# Reshaping a nanobody against the UPF0122 protein CA_C1753

The target is CA_C1753 from Clostridiaceae, possibly a single domain of it: MEERIYLSMLLSTYGSLLTEKQVNVMRLYYDDDLSMPEIAELNNTTRQAIHDLIKRCHKMLLNYENKLKLVEKYKRNEDIKKDIKDKLYILKDKIQDKDNVQLIDEIEKDINSFSI

Our starting binder is a 116-residue nanobody: EVQLQASGGGLVQAGGSLRLSCAASRSLLDFYDMGWYRQAPGKQRELVASITTFGLTDYPDSVKGRFAISRDNAENTVYLQMNSLKPEDTAVYYCNTEDPDGRRFWGQGTQVTVSS

Predicted starting complex, target first:
């Protein structure tokens, strides 16, 4: 798995457990591609302070996932949802009755809205 | 727990280069960082290079500009490229990693000897 995608999932999942400054610095560095000296200037601090902040954020995010496993669980559930949708697609192709087709469409809607 | 297998040491003349490898028995994404330390006879073990899971590197001034750490997540391997080697770089080199709980795991050492 690509490390950038994994980081994005961790931030989406656990970002509310970080401070606003931590999330903002992480996004400036990884999403907006600002250099550490640029971020340091924006935050009226040193490059080393920004470097240390980013390192701490890495450790915090990985520790949360190590204990809670929410990203792992999300990925497993997305695999299951895809498998269910594939099977519903096959079933829908075989059914001609409008009431049953509508029921399949409602099941697909429920699956798409489900999150863990 | 993880097993780390370091390799690539040897004898080299001053000014030369070596590349060390450290293969991990499981995904590098499970750990906070990977690093290289060295220990010369009668000296304490010192950090030479580290890289976090999301690519943030650190080097002491004694090797900055000469050594480069990199990682290959597909091969679960971390590399240390050592250029412009000096006799002072002679030491046993160890790779290690830290998990999100703060536990450190060490590989066996590989000898680097730089002749004048």
């Amino acid at each position: 798995m690509e490390e950038r995608i994994y980081l994005s999932m961790l931030l989406s999942t656990y970002g509310s457990l970080l401070t606003e400054k931590q999330v903002n610095v992480m996004r400036l560095y990884y999403d907006d591609d600002l250099s550490m000296p640029e971020i340091a200037e924006l935050n009226n601090t040193t490059r080393q302070a920004i470097h240390d902040l980013i390192k701490r954020c890495h450790k915090m995010l990985l520790n949360y996932e190590n204990k809670l496993k929410l990203v792992e669980k999300y990925k497993r559930n997305e695999d299951i949802k895809k498998d269910i949708k594939d099977k519903l697609y096959i079933l829908k192709d075989k059914i001609q009755d409008k009431d049953n087709v509508q029921l399949i469409d409602e099941i697909e809607k429920d699956i798409n809205s489900f999150s863990i | 727990e993880v097993q780390l297998q370091a390799s690539g040491g040897g004898l080299v003349q001053a000014g030369g280069s070596l590349r060390l490898s450290c293969a991990a028995s499981r995904s590098l994404l499970d750990f906070y960082d990977m690093g290289w330390y060295r220990q010369a006879p009668g000296k304490q073990r010192e950090l030479v290079a580290s890289i976090t899971t999301f690519g943030l590197t650190d080097y002491p001034d004694s090797v900055k500009g000469r050594f480069a750490i990199s990682r290959d997540n597909a091969e679960n391997t971390v590399y240390l490229q050592m250029n412009s080697l000096k006799p002072e770089d002679t030491a046993v080199y160890y790779c290690n990693t830290e998990d999100p709980d703060g536990r450190r795991f060490w590989g066996q050492g590989t000898q680097v000897t730089v002749s004048s």

The site is helical. It offers nonpolar and aromatic side chains (Y6, L7, L10, Y29, M36, I54, L62), histidines (H51, H58), lysines (K55, K59), acids (E3, D52) and amides (Q48, N63, N66). Numbering is sequential along each chain and follows no antibody scheme.

Every structure and outcome here comes from computer prediction, with nothing measured at the bench. We compare each candidate with the working design, the best one so far.

## F54R and P100L

We begin with F54R in CDR2 and P100L in CDR3, a pair predicted to impair binding severely. The binder's F54 lies among the target's E3, Y6, L7, L10, H58 and L62, while P100 meets L62, N63 and N66. The candidate has no reliable placement, so we cannot read new contacts. Burying a charge among leucines is plausibly costly, but the swaps are not tested apart.

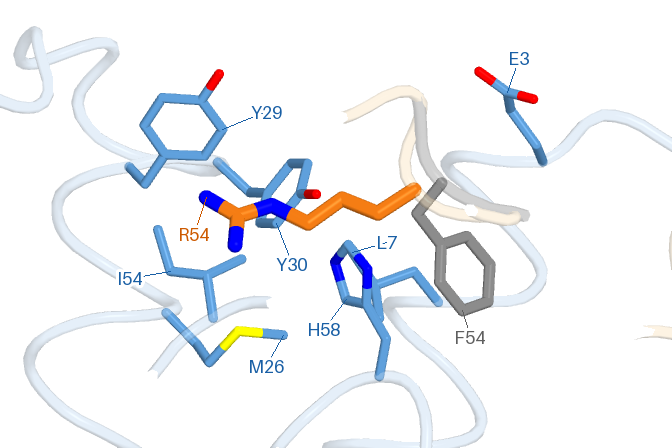
F54R laid onto the earlier pose near target L7, Y30 and H58, with the old side chain gray, the new one orange and target residues blue. Here and below, any dashes link polar atoms that lie close in one sampled model; only those that persist from model to model count as bonds in the text.

## F54L and L56N

With F54L and L56N, computed binding drops sharply. The binder's L56 normally rests against the target's M36, H51, I54 and K55. No convincing complex emerges, perhaps because losing a ring and making its neighbor polar removes too much greasy surface from CDR2.

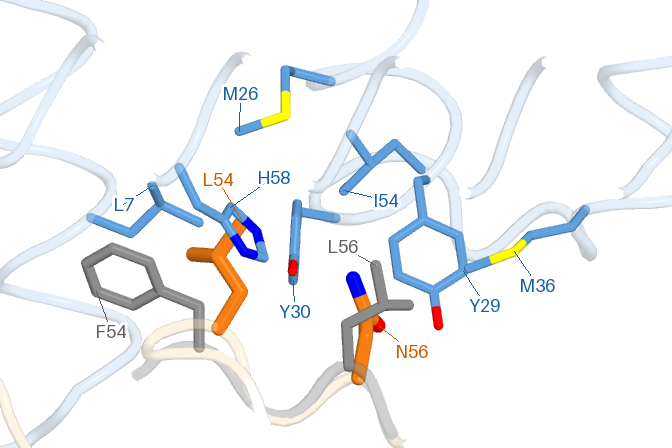
F54L and L56N laid onto the earlier pose near target L7, M36, I54 and H58.

## Y32Q and F54Y

Y32Q in CDR1 together with F54Y is predicted to be strongly deleterious. The first removes a ring from beside the target's K59, and the second adds a hydroxyl in largely nonpolar surroundings. That hydroxyl may be hard to accommodate, although the binder's position is too uncertain to tell.

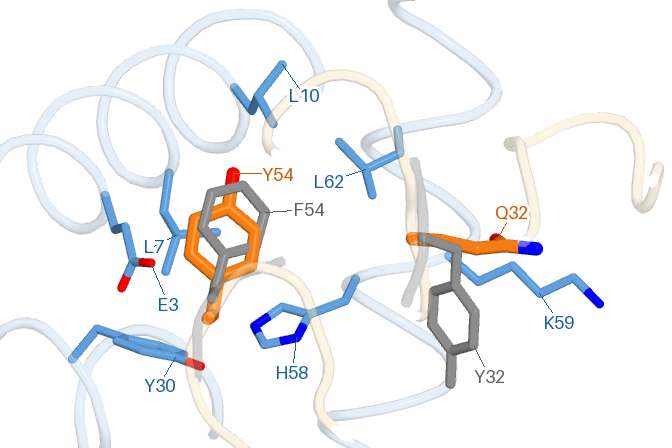
Y32Q and F54Y with target L7, L10, H58 and K59.

## L56R and D101N

Next come L56R and D101N, and computed binding falls a long way. The binder's D101 donates no charge to its partner, the target's N66, but accepts a hydrogen bond, as asparagine also could. Arginine beside the target's M36, I54 and positive K55 seems the likelier problem, though we have no dependable structure to check. We still hold the starting design.

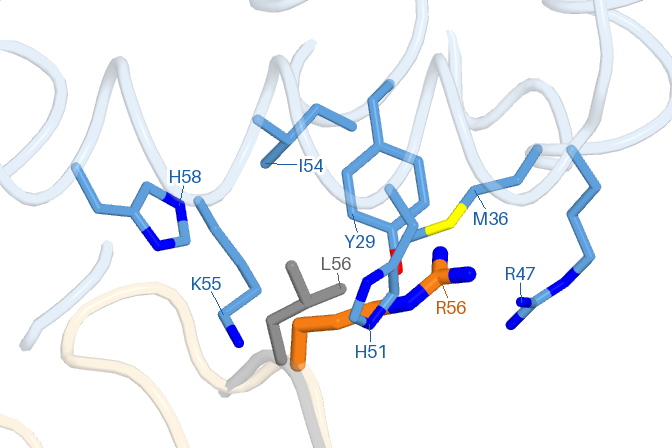
L56R laid onto the earlier pose near target M36, H51, I54 and K55.

## Y32N and T53R

The combination of Y32N and T53R is predicted to improve binding. The binder's T53 touches only the target's L62. Arginine keeps that contact, lies along Y6 and forms a salt bridge with E3, so both its long stem and its charged tip find partners. Meanwhile, the binder's N32 gives up the target's K59 and just grazes L62, L29 loses its packing, and L56 gains the target's H58.

The salt bridge is an appealing explanation, but the swaps come together. We carry both into the working design.

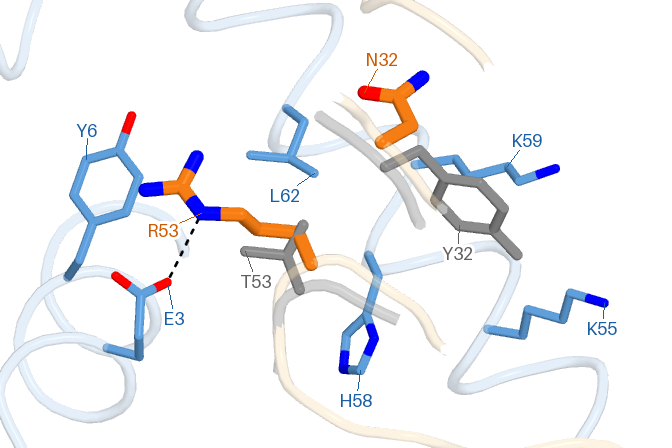
Y32N and T53R with target E3, Y6, K59 and L62.

## D33E and P100L

Computed binding goes up with D33E and P100L. In the working design, the binder's D33 pairs with the target's K59, and the longer glutamate reaches both K55 and K59. At binder position 100, proline now touches only the target's N66, whereas leucine also covers L62. The binder's N32 and T52 gain contacts with K59 and K55, respectively.

Extra reach could help at either position, and we keep both swaps. P100L also appeared in our first candidate, so F54R now looks the more likely cause of that loss.

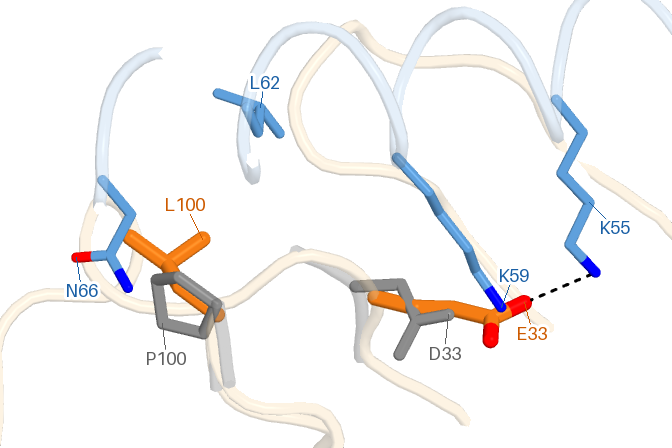
D33E and P100L with target K55, K59, L62 and N66.

## E98Q

On its own, E98Q is predicted to impair binding greatly. The binder's E98, in CDR3, forms a salt bridge with the target's K59. Glutamine has nearly the same shape without the charge, and the model can no longer place the binder with any assurance. We can infer that the negative charge matters here.

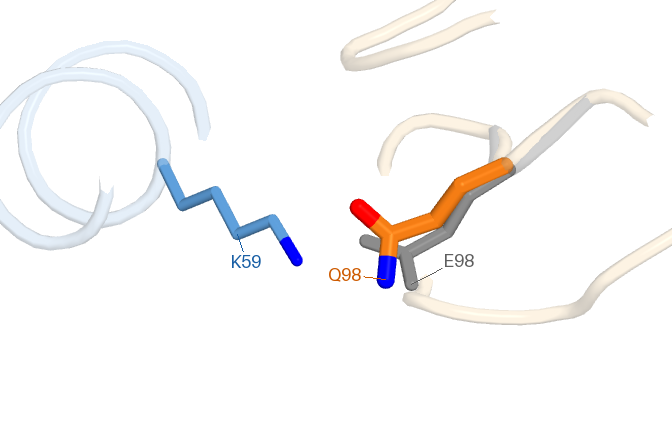
E98Q laid onto the earlier pose beside target K59.

## R53L and T57S

R53L with T57S is predicted to be deleterious. Leucine retains the target's L62 but loses Y6 and the salt bridge to E3, which picks up a hydrogen bond from the binder's N73. Serine preserves the backbone hydrogen bond from binder position 57 to the target's H51. The E33 bridge to the target's K59 also goes. The contacts point mainly to the missing arginine, though they cannot prove it.

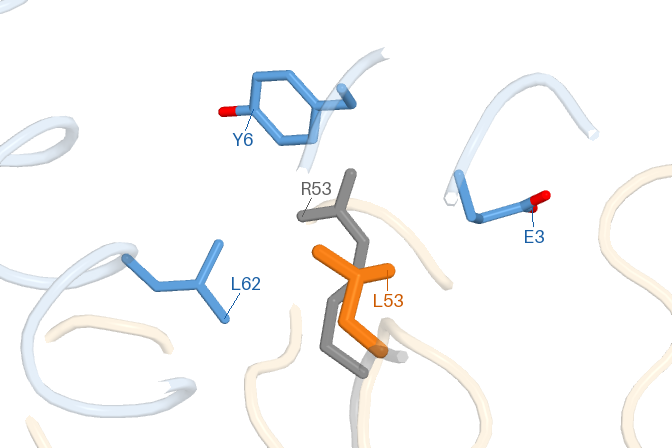
R53L with target E3, Y6 and L62.

## L56F and T57V

For L56F and T57V, computed binding is essentially unchanged. Phenylalanine keeps the leucine's partners and adds the target's Y29. Valine loses the backbone hydrogen bond to the target's H51, while the binder's D58 gains a hydrogen bond to that histidine. Gains and losses may cancel, and the working design stays as it is.

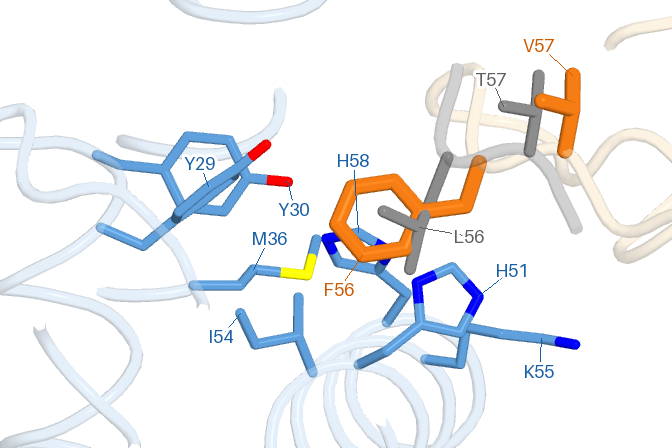
L56F and T57V with target Y29, M36, H51 and I54.

## T52V and R53G

When we make T52V and R53G, computed binding goes down steeply. The binder's T52 touches the target's K55 and hydrogen-bonds to H58, a bond valine's side chain cannot make. Glycine removes everything R53 offers to the target's E3, Y6 and L62. Either loss could explain why no trustworthy arrangement appears.

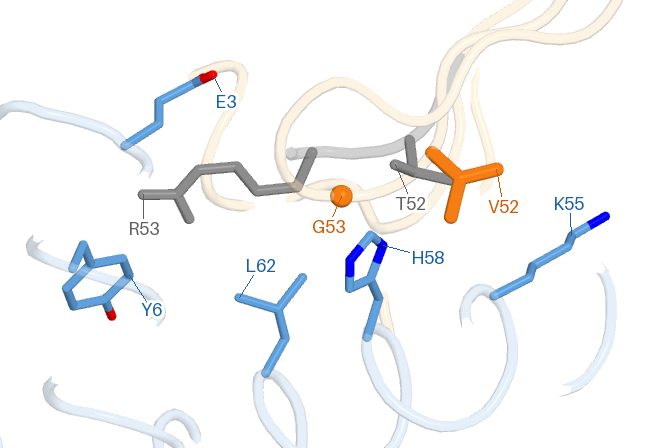
T52V and R53G with target E3, Y6, K55 and H58.

## L29T and F54Y

L29T plus F54Y is predicted to impair binding heavily. Binder position 29 only brushes the target's E3, before and after. Tyrosine at 54 keeps the target's E3, L7, H58 and L62 but loses Y6 and L10, and the E33 bridge to K59 disappears. With so little changing at 29, we can reasonably suspect that the hydroxyl spoils the ring's fit.

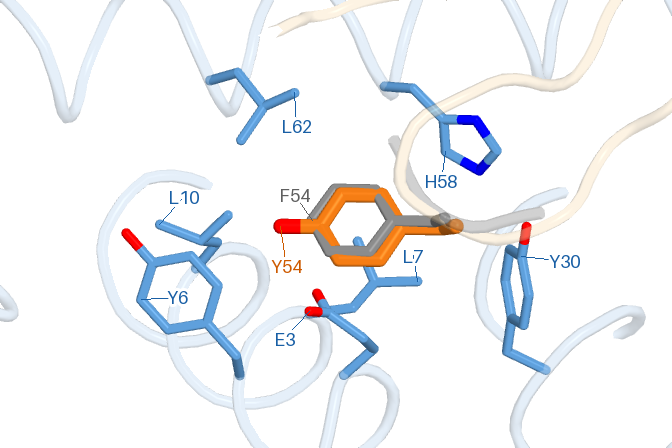
F54Y with target Y6, L7, L10, H58 and L62.

## R53V and F54L

A large fall in computed binding follows R53V and F54L. Valine cannot form a salt bridge with the target's E3, and leucine offers less surface than phenylalanine to the patch around L7 and L10. Both remain compatible with nonpolar neighbors, yet the complex is poorly defined, suggesting that greasiness alone is insufficient.

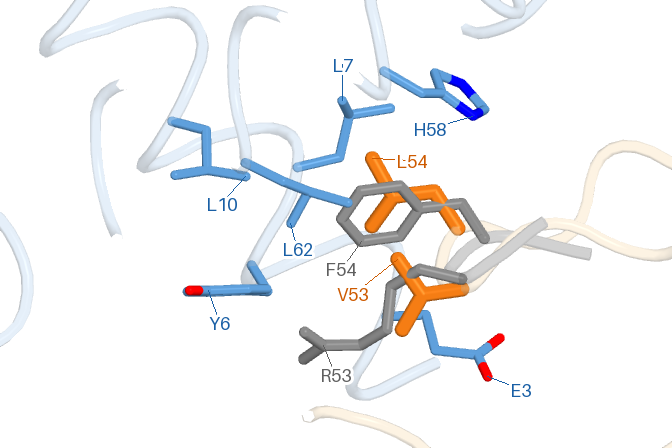
R53V and F54L with target E3, Y6, L7, L10 and L62.

## L56Y and T57H

The pair L56Y and T57H is predicted to be highly deleterious. Tyrosine reaches the target's Y29, as phenylalanine did, and adds a hydrogen bond to H51. Histidine loses the backbone bond to H51 and finds no lasting partner. Elsewhere, the binder's E33 lets go of the target's K59, and D101 of N66. The T57V candidate lost that backbone bond with no net predicted cost, so these contacts do not fully explain the drop.

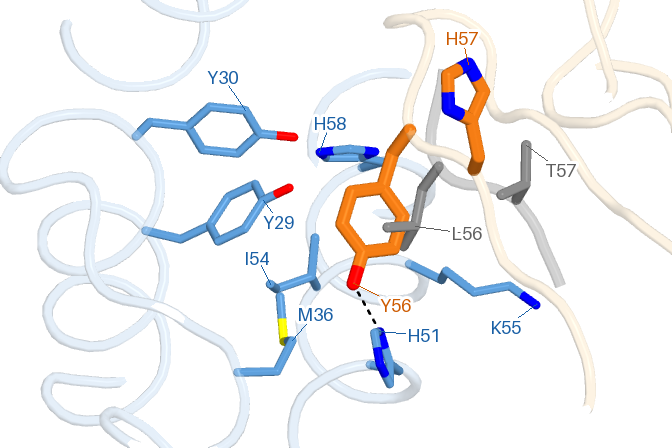
L56Y and T57H with target Y29, M36, H51 and K55.

## F54L and D58N

Combining F54L with D58N sends computed binding far down. Leucine holds the target's Y6, L10, H58 and L62 but misses E3 and L7. Asparagine stays against the target's H51 and gains a hydrogen bond to R47. The binder's R71 takes over the E3 salt bridge from R53, while the T57 bond to H51 and the E33 bridge to K59 vanish. A smaller side chain at 54 may unsettle the loop, although D58N could contribute.

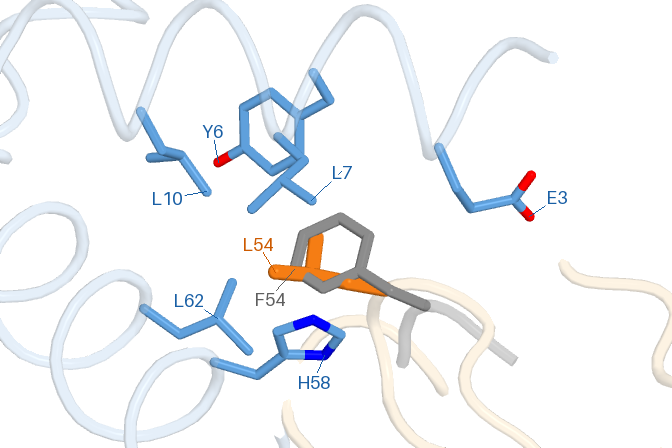
F54L with target E3, Y6, L7, L10, H58 and L62.

## T52S and D58P

T52S and D58P are predicted to impair binding markedly. Serine keeps a hydroxyl that could meet the target's H58, but has less surface for K55. Proline replaces an acid lying against the target's H51 and constrains the binder's backbone. That constraint may distort CDR2, but no credible complex is available to show it.

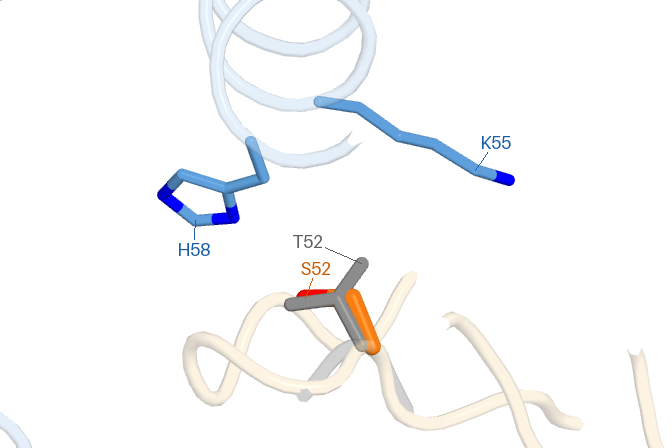
T52S laid onto the earlier pose near target K55 and H58.

## T52E

The single swap T52E is predicted to be beneficial. Like threonine, glutamate touches the target's K55 and hydrogen-bonds to H58, and it now also lies against that histidine's side. The binder's D58 gains a hydrogen bond to the target's H51, while N32 and E33 lose contact with K59. The longer, acidic side chain probably suits this basic stretch of helix, and we keep it.

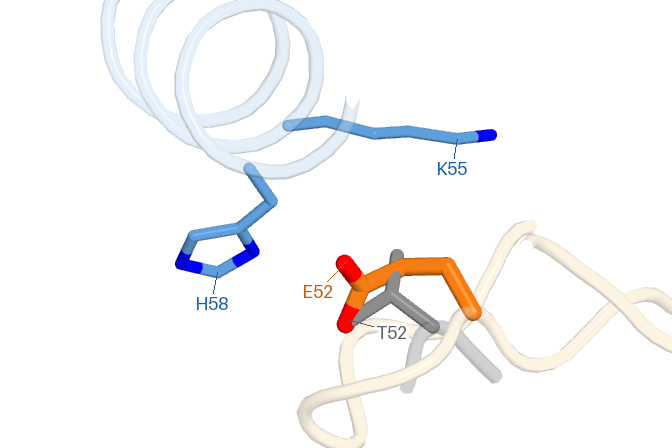
T52E with target K55 and H58.

## What this target wants

That candidate is our best overall. It carries Y32N, D33E, T52E, T53R and P100L, with computed binding far above the start and a confidently modelled interface.

Its sequence is: EVQLQASGGGLVQAGGSLRLSCAASRSLLDFNEMGWYRQAPGKQRELVASIERFGLTDYPDSVKGRFAISRDNAENTVYLQMNSLKPEDTAVYYCNTEDLDGRRFWGQGTQVTVSS

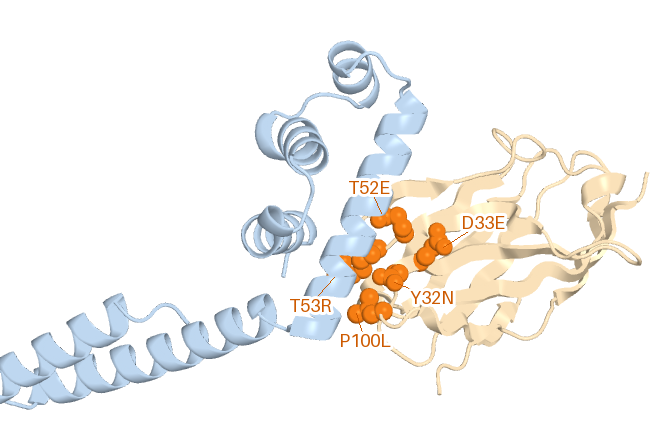
The final complex, with the target pale blue, the binder pale orange and side chains that differ from the start as orange spheres.

The predictions favor a nonpolar center in CDR2. Keep phenylalanine at binder position 54, against the target's Y6, L7, L10, H58 and L62. Every candidate with leucine, tyrosine or arginine there fares much worse, though each carries a second swap. Position 56 suits leucine, or possibly phenylalanine, against the target's M36 and I54.

Around that center, they favor complementary charges. Arginine at binder position 53 meets the target's E3, while glutamates at 33, 52 and 98 face K55, H58 and K59. Single swaps make the evidence clearest at 52 and 98. The binder's T57 and D58 hold the target's H51, and L100 and D101 meet N66.

The predictions argue against neutralizing E98 or shortening R53. With less certainty, they also discourage polar or charged side chains at 56 and proline at 58.